Biochemist: A leucine, flanked by serine and glutamine, stands out on one helix of this site. The target is an archaeal winged helix-turn-helix transcriptional regulator, and the binder is a nanobody.

Target: MKNELLILKALADETRLKIVELLIEGEKCVCEIFPYIKRTQSTISLQLEVLKKAGILDSKKQGRKVYYFISNNKIYSILELLGIKTDKKNKNNGNNKDYKNKTYKK

Starting nanobody: QVQLQESGGGLVQPGGSLRLSCAASGSSFIPDFMGWYRQVPGKERELVATIDTDGITKFADSARGRFTISRGNAKNTVYLQMNNLKPEDTAVYYCWSFTFDYSQTETWGQGTQVTVSS

Computed backbone of the complex, before any changes:
């Protein structure tokens, strides 16, 4: 169960959890995350890399900036189950297929 | 359990150099990240530099170009080479490690004082 444990350990931090919440609405660079978190930009950058190594986020470089985004759909579900607001971007975009079309009966 | 032991701090004149070292023990796993934070009294700890198992480094803006970070042959040791030291580099420097393994994900050293003054 190493992937699930990695996710849980990475989310078990106040700063990292808040970063993930900010990314619910879409990708952001460190400069866009920094105003909402009382940590240095270098500290936030490190926390983003921890989240990326855990498979929660991915990143892409555009010019001089690196943008981070949630790359694992399970994250939206986890946040919702924990009671963290996800109503903006966690609408699944019609990804309700895992729960309604149960094709095998036996 | 991972334990971190720092060494190499001390007093140095402006423009001088110091090399900090930190060894991780008590675990058979190589930490996913190792690095250094520093703290000035009355302020929060701030990142100085980190290095991961792939050799990818991160530096604070204040350290970039003057400091280098490397991992030792055993990968459980990290070194911070600090060149062209300035009085504003005076702080307690803490070794830091992060691993996704077992029950202890983040570990801090006890800190080593670096003082840069004439």
């Amino acid at each position: 169960m190493k992937n699930e444990l990695l996710i849980l350990k990475a989310l078990a931090d106040e700063t990292r959890l808040k970063i993930v919440e900010l990314l619910i609405e879409g990708e952001k660079c460190v400069c866009e995350i920094f105003p909402y978190i009382k940590r240095t930009q270098s500290t936030i950058s490190l926390q983003l890399e921890v989240l990326k190594k855990a498979g929660i986020l991915d990143s892409k470089k555009q010019g001089r900036k690196v943008y981070y985004f949630i790359s694992n759909n399970k994250i939206y579900s986890i946040l919702e189950l924990l009671g963290i607001k996800t109503d903006k971007k966690n609408k699944n975009n019609g990804n309700n297929k895992d729960y309604k079309n149960k094709t095998y009966k036996k | 359990q991972v334990q971190l032991q720092e060494s190499g701090g001390g007093l140095v004149q402006p423009g001088g150099s110091l090399r900090l070292s930190c060894a991780a023990s008590g675990s058979s796993f190589i930490p996913d990240f190792m690095g250094w934070y520093r703290q000035v009294p009355g302020k929060e700890r701030e990142l100085v530099a980190t290095i991961d198992t792939d050799g990818i480094t991160k530096f604070a803006d204040s350290a970039r170009g003057r400091f280098t970070i490397s991992r030792g042959n055993a990968k459980n040791t990290v070194y911070l080479q600090m060149n062209n030291l300035k009085p504003e580099d005076t702080a307690v420097y803490y070794c830091w490690s992060f691993t996704f393994d077992y029950s202890q994900t983040e570990t801090w050293g006890q800190g080593t004082q670096v003082t840069v003054s004439s």

Structural biologist: All structures and outcomes here come from computation, not experiment. Numbering runs sequentially along each chain, without an antibody scheme. Replacements are in the nanobody, and the residues they touch are the target's.

Biochemist: The start has no reliable pose to read contacts from. What do F59Y in CDR2 plus F100V and T105A in CDR3 do to predicted binding?

Structural biologist: Improvement. Val100 lies against Leu6 and Lys53, Ala105 meets Lys9, and Tyr59 grazes Ser42. Compact nonpolar groups may suit this surface, though the credit is shared. This becomes the current lead.

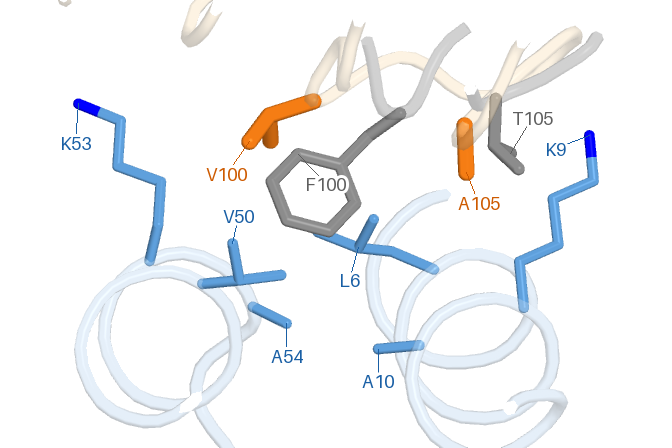
F100V and T105A near target Leu6, Lys9 and Lys53, with old side chains gray, new ones orange and target residues blue. In every panel, a dashed line is a polar contact in that particular model; some don't hold up in repeat predictions, and the text doesn't count them.

Biochemist: Phe33 in CDR1 covers Leu46, Glu49, Val50 and Lys53; in CDR3, Trp96 touches Leu46 and Val50, and Tyr102 touches Lys2. Do F33L, W96S and Y102M leave predicted affinity intact?

Structural biologist: No, it drops sharply, and no dependable pose remains. Stripping two rings from one hydrophobic patch is a plausible cause.

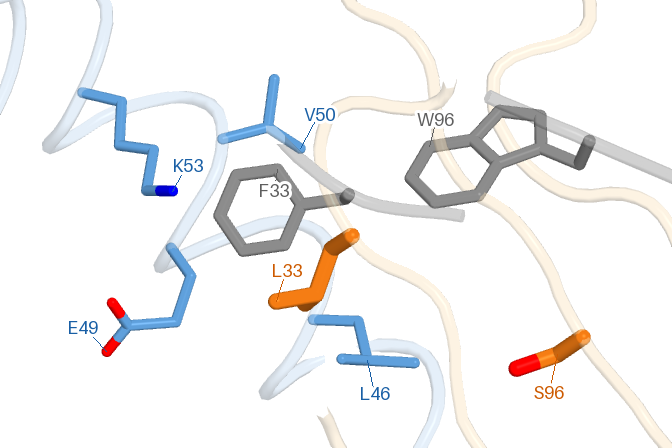
F33L and W96S beside target Leu46, Glu49, Val50 and Lys53.

Biochemist: Does F33M alone, at that same patch, tend to improve or spoil modelled binding?

Structural biologist: It spoils it badly, leaving the pose uncertain. Flexible methionine probably cannot replace a broad, rigid ring.

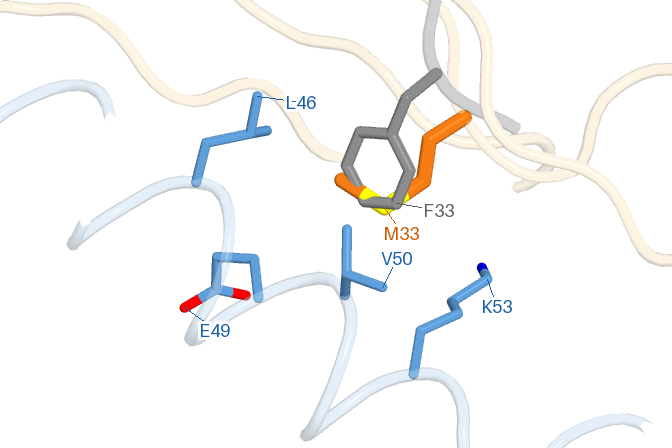
F33M beside target Leu46, Glu49, Val50 and Lys53.

Biochemist: Ala105 touches Lys9. Your prediction for A105V?

Structural biologist: Improvement. Valine reaches Leu6 too, probably adding hydrophobic contact. Elsewhere, the nanobody's Glu46 now meets Arg39 and hydrogen-bonds to Thr43. Val105 is carried forward.

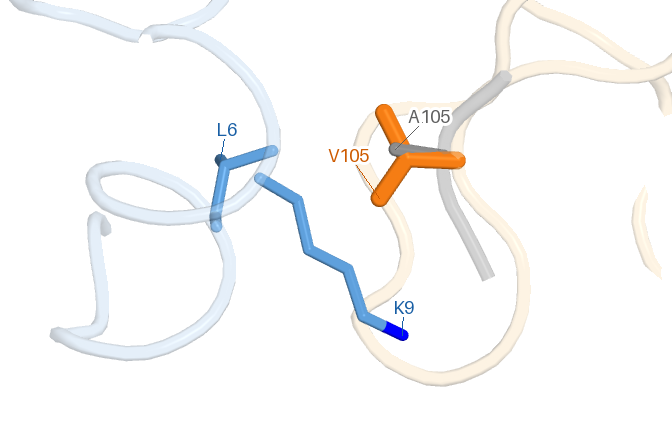
A105V beside target Leu6 and Lys9.

Biochemist: Tyr102 now rests on Leu5, its backbone hydrogen-bonded to Lys9. Does computed affinity survive Y102G?

Structural biologist: It actually increases, and Gly102 joins the current lead. Glycine makes no lasting contact, so the contacts don't explain this; perhaps the loop settles more easily.

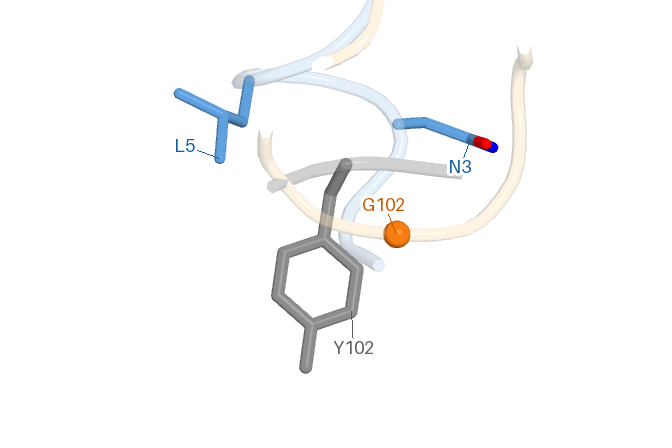
Y102G near target Asn3 and Leu5.

Biochemist: Is G102W, at that contact-free position, expected to help or harm binding?

Structural biologist: To harm it greatly. Tryptophan finds no stable partner either. I suspect bulk here hampers the loop.

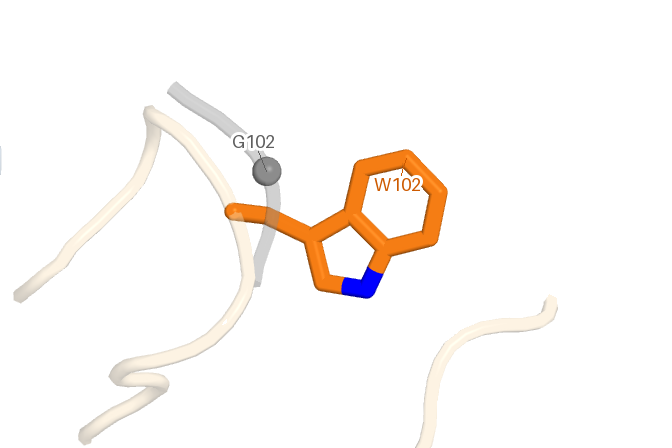
G102W, with no target residue close enough to draw.

Biochemist: Gly102 is free, Ser103's backbone bonds to Lys9, and Val105 touches Leu6 and Lys9. What is the predicted effect of G102A, S103P and V105P?

Structural biologist: Essentially none. The prolines preserve those contacts and Ala102 makes none, so the loop seems to tolerate compact residues. The current lead stays.

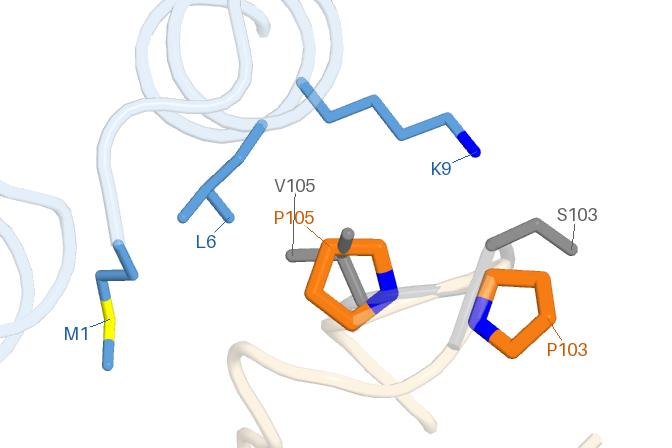
S103P and V105P near target Met1, Leu6 and Lys9.

Biochemist: Trp96 sits on Leu46 and Val50, while Asp101 and Gly102 have no regular partners. Does modelled affinity hold with W96F, D101N and G102L?

Structural biologist: No, it falls steeply, with no trustworthy pose. The smaller ring or the bulk at 102 could be responsible, but neither is isolated.

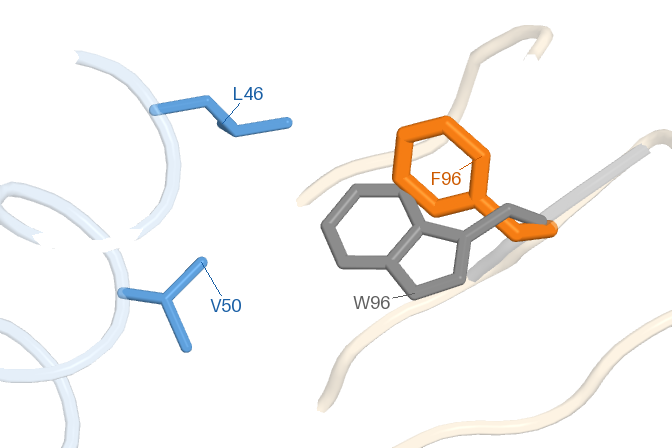
W96F laid onto the earlier pose, beside target Leu46 and Val50.

Biochemist: Phe33 covers the Leu46 patch, Tyr59 skims Ser42, and Val100 contacts Leu6 and Lys53. Do F33Y, Y59F and V100F improve or spoil predicted binding?

Structural biologist: They spoil it severely, and the pose becomes unreliable. A hydroxyl at 33 or a ring at 100 may fit poorly.

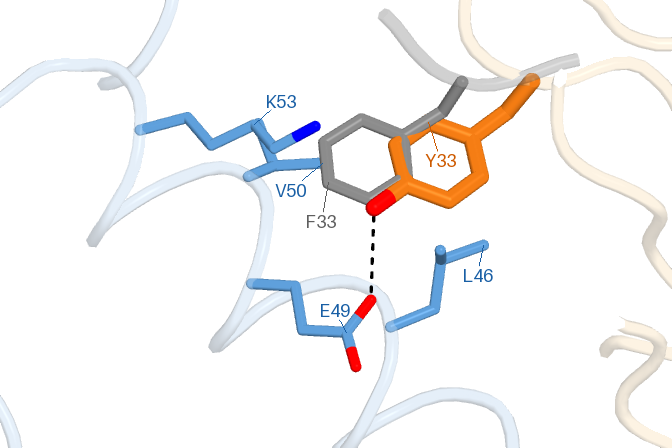
F33Y beside target Leu46, Glu49, Val50 and Lys53.

Biochemist: Val100 and Val105 share Leu6, and Gly102 touches nothing steadily. Briefly, the prediction for V100F, G102D and V105T?

Structural biologist: Steep decline. Phe100 adds Met1, Ala10, Ala54 and a backbone bond to Lys9; Asp102 brushes Lys9; Thr105 keeps only Lys9. The nanobody's Lys58 gains Glu49, but its Asp32 loses the salt bridge to Lys53, and its Tyr37 leaves Leu46. The new contacts seem to come at the expense of the central fit.

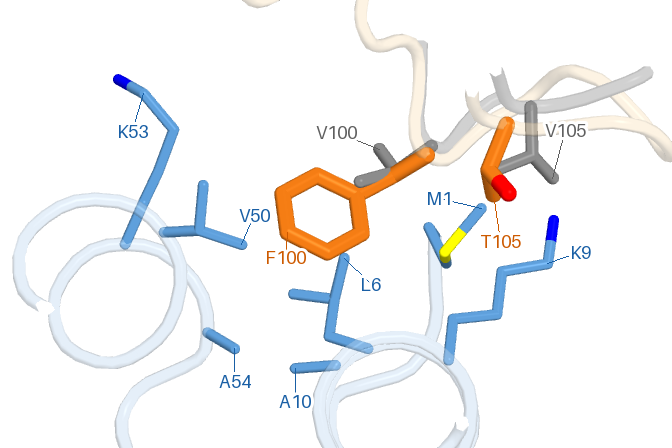
V100F and V105T near target Leu6, Lys9 and Lys53, with the old binder laid onto the new pose.

Biochemist: Thr50 in CDR2 touches Leu46, Phe98 in CDR3 touches Val50, and Gly102 remains free. Do T50E, F98Y and G102E preserve computed affinity?

Structural biologist: No, it plunges, and no convincing pose emerges. Charge and a hydroxyl beside hydrophobic residues are likely costly.

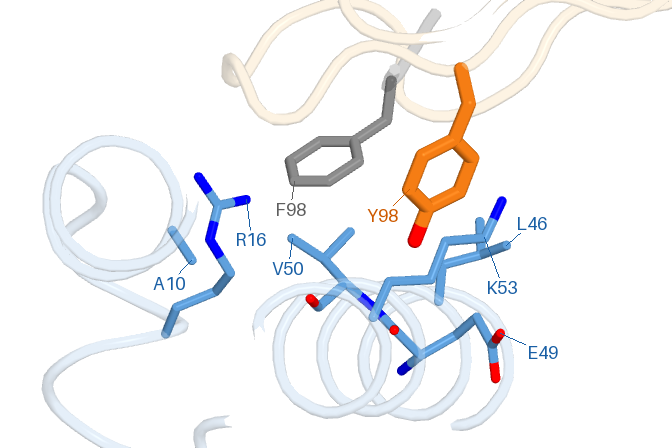
F98Y near target Ala10, Arg16, Leu46 and Val50.

Biochemist: Pro31 in CDR1 has no consistent contact. Does P31F help or hurt in the model?

Structural biologist: It seems to do neither. Phenylalanine also stays clear of the target, and the current lead is unchanged.

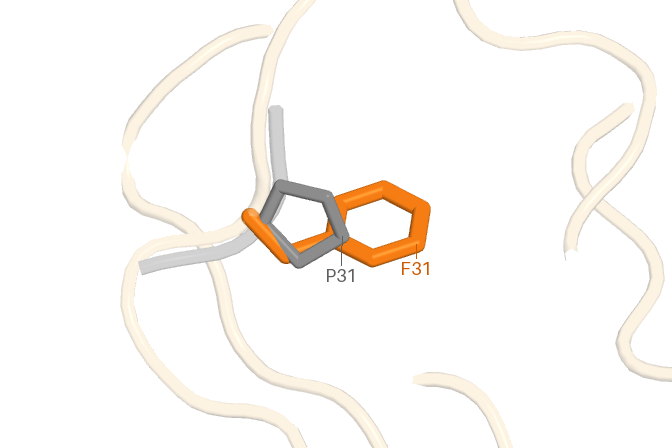
P31F, with the old binder laid onto the new pose and no target residue close enough to draw.

Biochemist: Now combine P31F with T50S, where threonine touches Leu46, and V105A, where valine touches Leu6 and Lys9. A verdict on predicted binding?

Structural biologist: Improvement. Phe31 remains free, Ser50 keeps Leu46, and Ala105 keeps only Lys9. Since valine beat alanine earlier, context may matter; the contacts don't account for the gain. All three enter the current lead.

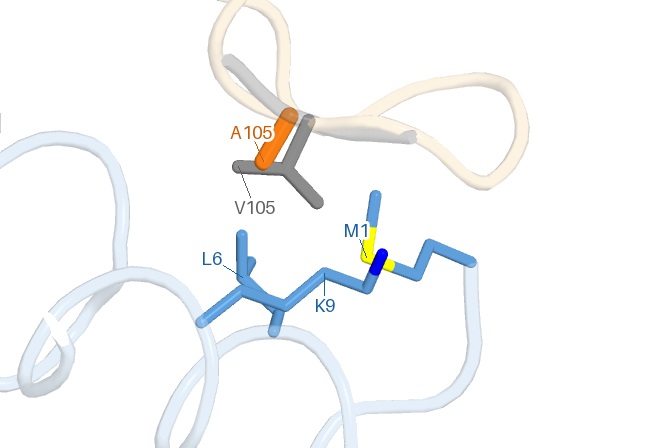
V105A near target Met1, Leu6 and Lys9.

Biochemist: Asp101 now grazes Met1, Ala105 meets Lys9, and Glu106 forms a salt bridge with Arg16, near the like-charged Asp13. Is expected affinity intact after D101T, A105Q and E106I?

Structural biologist: No, it drops a long way, without a credible pose. Isoleucine cannot pair with arginine, and glutamine may crowd Lys9; either could contribute.

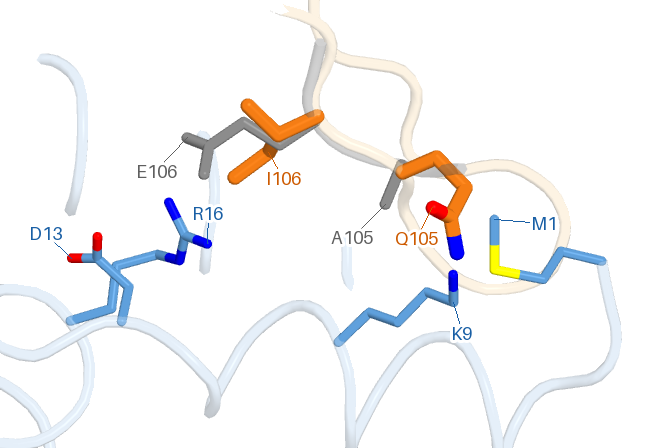
E106I and A105Q laid onto the earlier pose, near target Lys9, Asp13 and Arg16.

Biochemist: Asp32 in CDR1 pairs with Lys53, Ser50 touches Leu46, and Trp96 spans Leu46 and Val50. Do D32E, S50T and W96F raise or lower modelled affinity?

Structural biologist: They lower it drastically, leaving the pose unresolved. These are conservative changes, so exact reach may matter. Threonine was tolerated earlier, which points toward the other two.

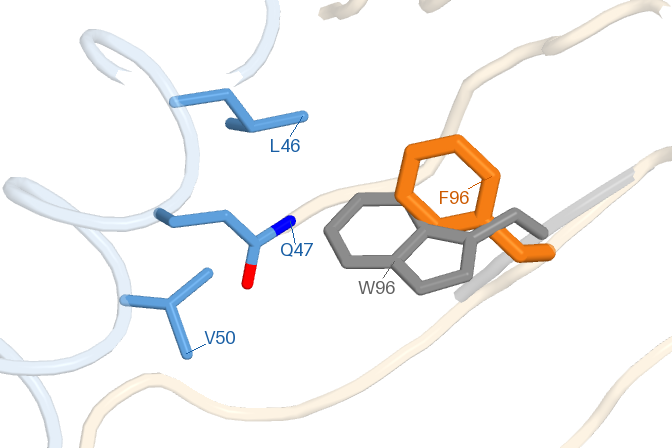
W96F laid onto the earlier pose, near target Leu46, Gln47 and Val50.

Biochemist: Phe33 still touches Leu46, Glu49, Val50 and Lys53. The prediction for F33L alone?

Structural biologist: Decline. Leucine holds the others but misses Val50. The nanobody also loses Asp32's salt bridge and Lys58's contact with Ser45, suggesting that the ring helps position the wider interface.

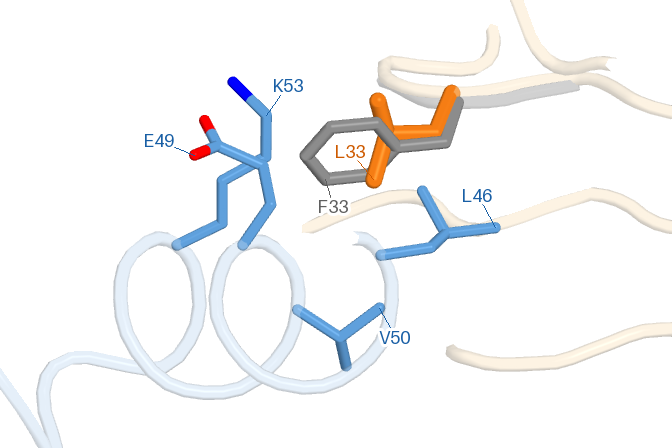
F33L beside target Leu46, Glu49, Val50 and Lys53.

Biochemist: Asp32 pairs with Lys53, Phe33 covers its patch, and Phe98 lies on Leu6 and Val50. Does predicted affinity withstand D32W, F33Y and F98S?

Structural biologist: No, it falls heavily, and no pose can be trusted. Losing both a charge pair and a hydrophobic ring probably contributes.

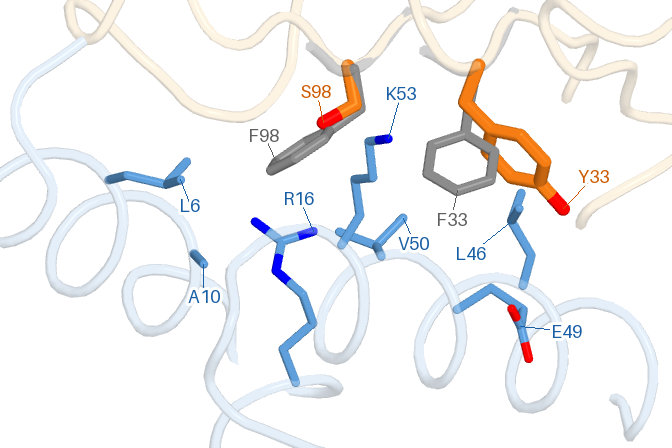
F33Y and F98S laid onto the earlier pose, near target Leu6, Leu46, Val50 and Lys53.

Biochemist: Which design is best overall?

Structural biologist: The one carrying P31F, T50S, F59Y, F100V, Y102G and T105A. Its interface is confidently modelled, and its predicted binding is far better than the start's.

Final nanobody: QVQLQESGGGLVQPGGSLRLSCAASGSSFIFDFMGWYRQVPGKERELVASIDTDGITKYADSARGRFTISRGNAKNTVYLQMNNLKPEDTAVYYCWSFTVDGSQAETWGQGTQVTVSS

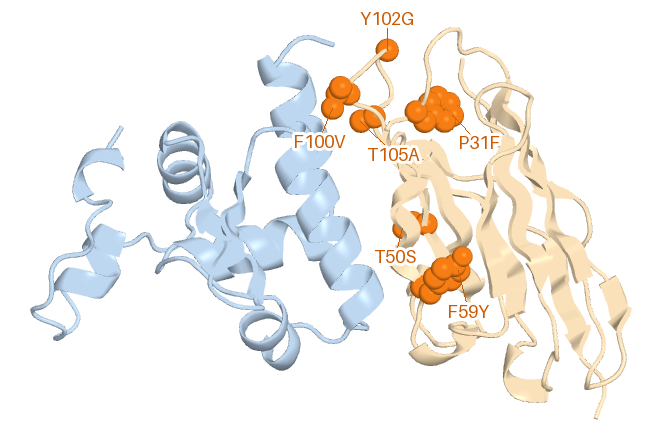
The final complex, with the target pale blue, the binder pale orange and side chains differing from the start as orange spheres.

Biochemist: What does this target want from a binder?

Structural biologist: The predictions favor aromatic cover over the target's Leu46 and Val50, supplied by the nanobody's Phe33, Trp96 and Phe98. Phe33 has the clearest individual support. Compact Val100 and a small residue at 105 suit the target's Leu6 and Lys9 region, while position 102 does best as glycine.

Around that core, they favor acidic partners for the target's basic residues: Asp32 for Lys53, Glu106 for Arg16 and framework Glu46 for Arg39. The nanobody's Tyr37 and Lys58 add hydrogen bonds to Gln47 and Ser45, and its Leu47 and Ser50 help surround Leu46.

They disfavor aliphatic replacements for Phe33 and a large ring at 102. Judging only from combined replacements, they also disfavor a ring at 100, smaller residues at 96, polar groups at 98 and disturbing the salt bridges.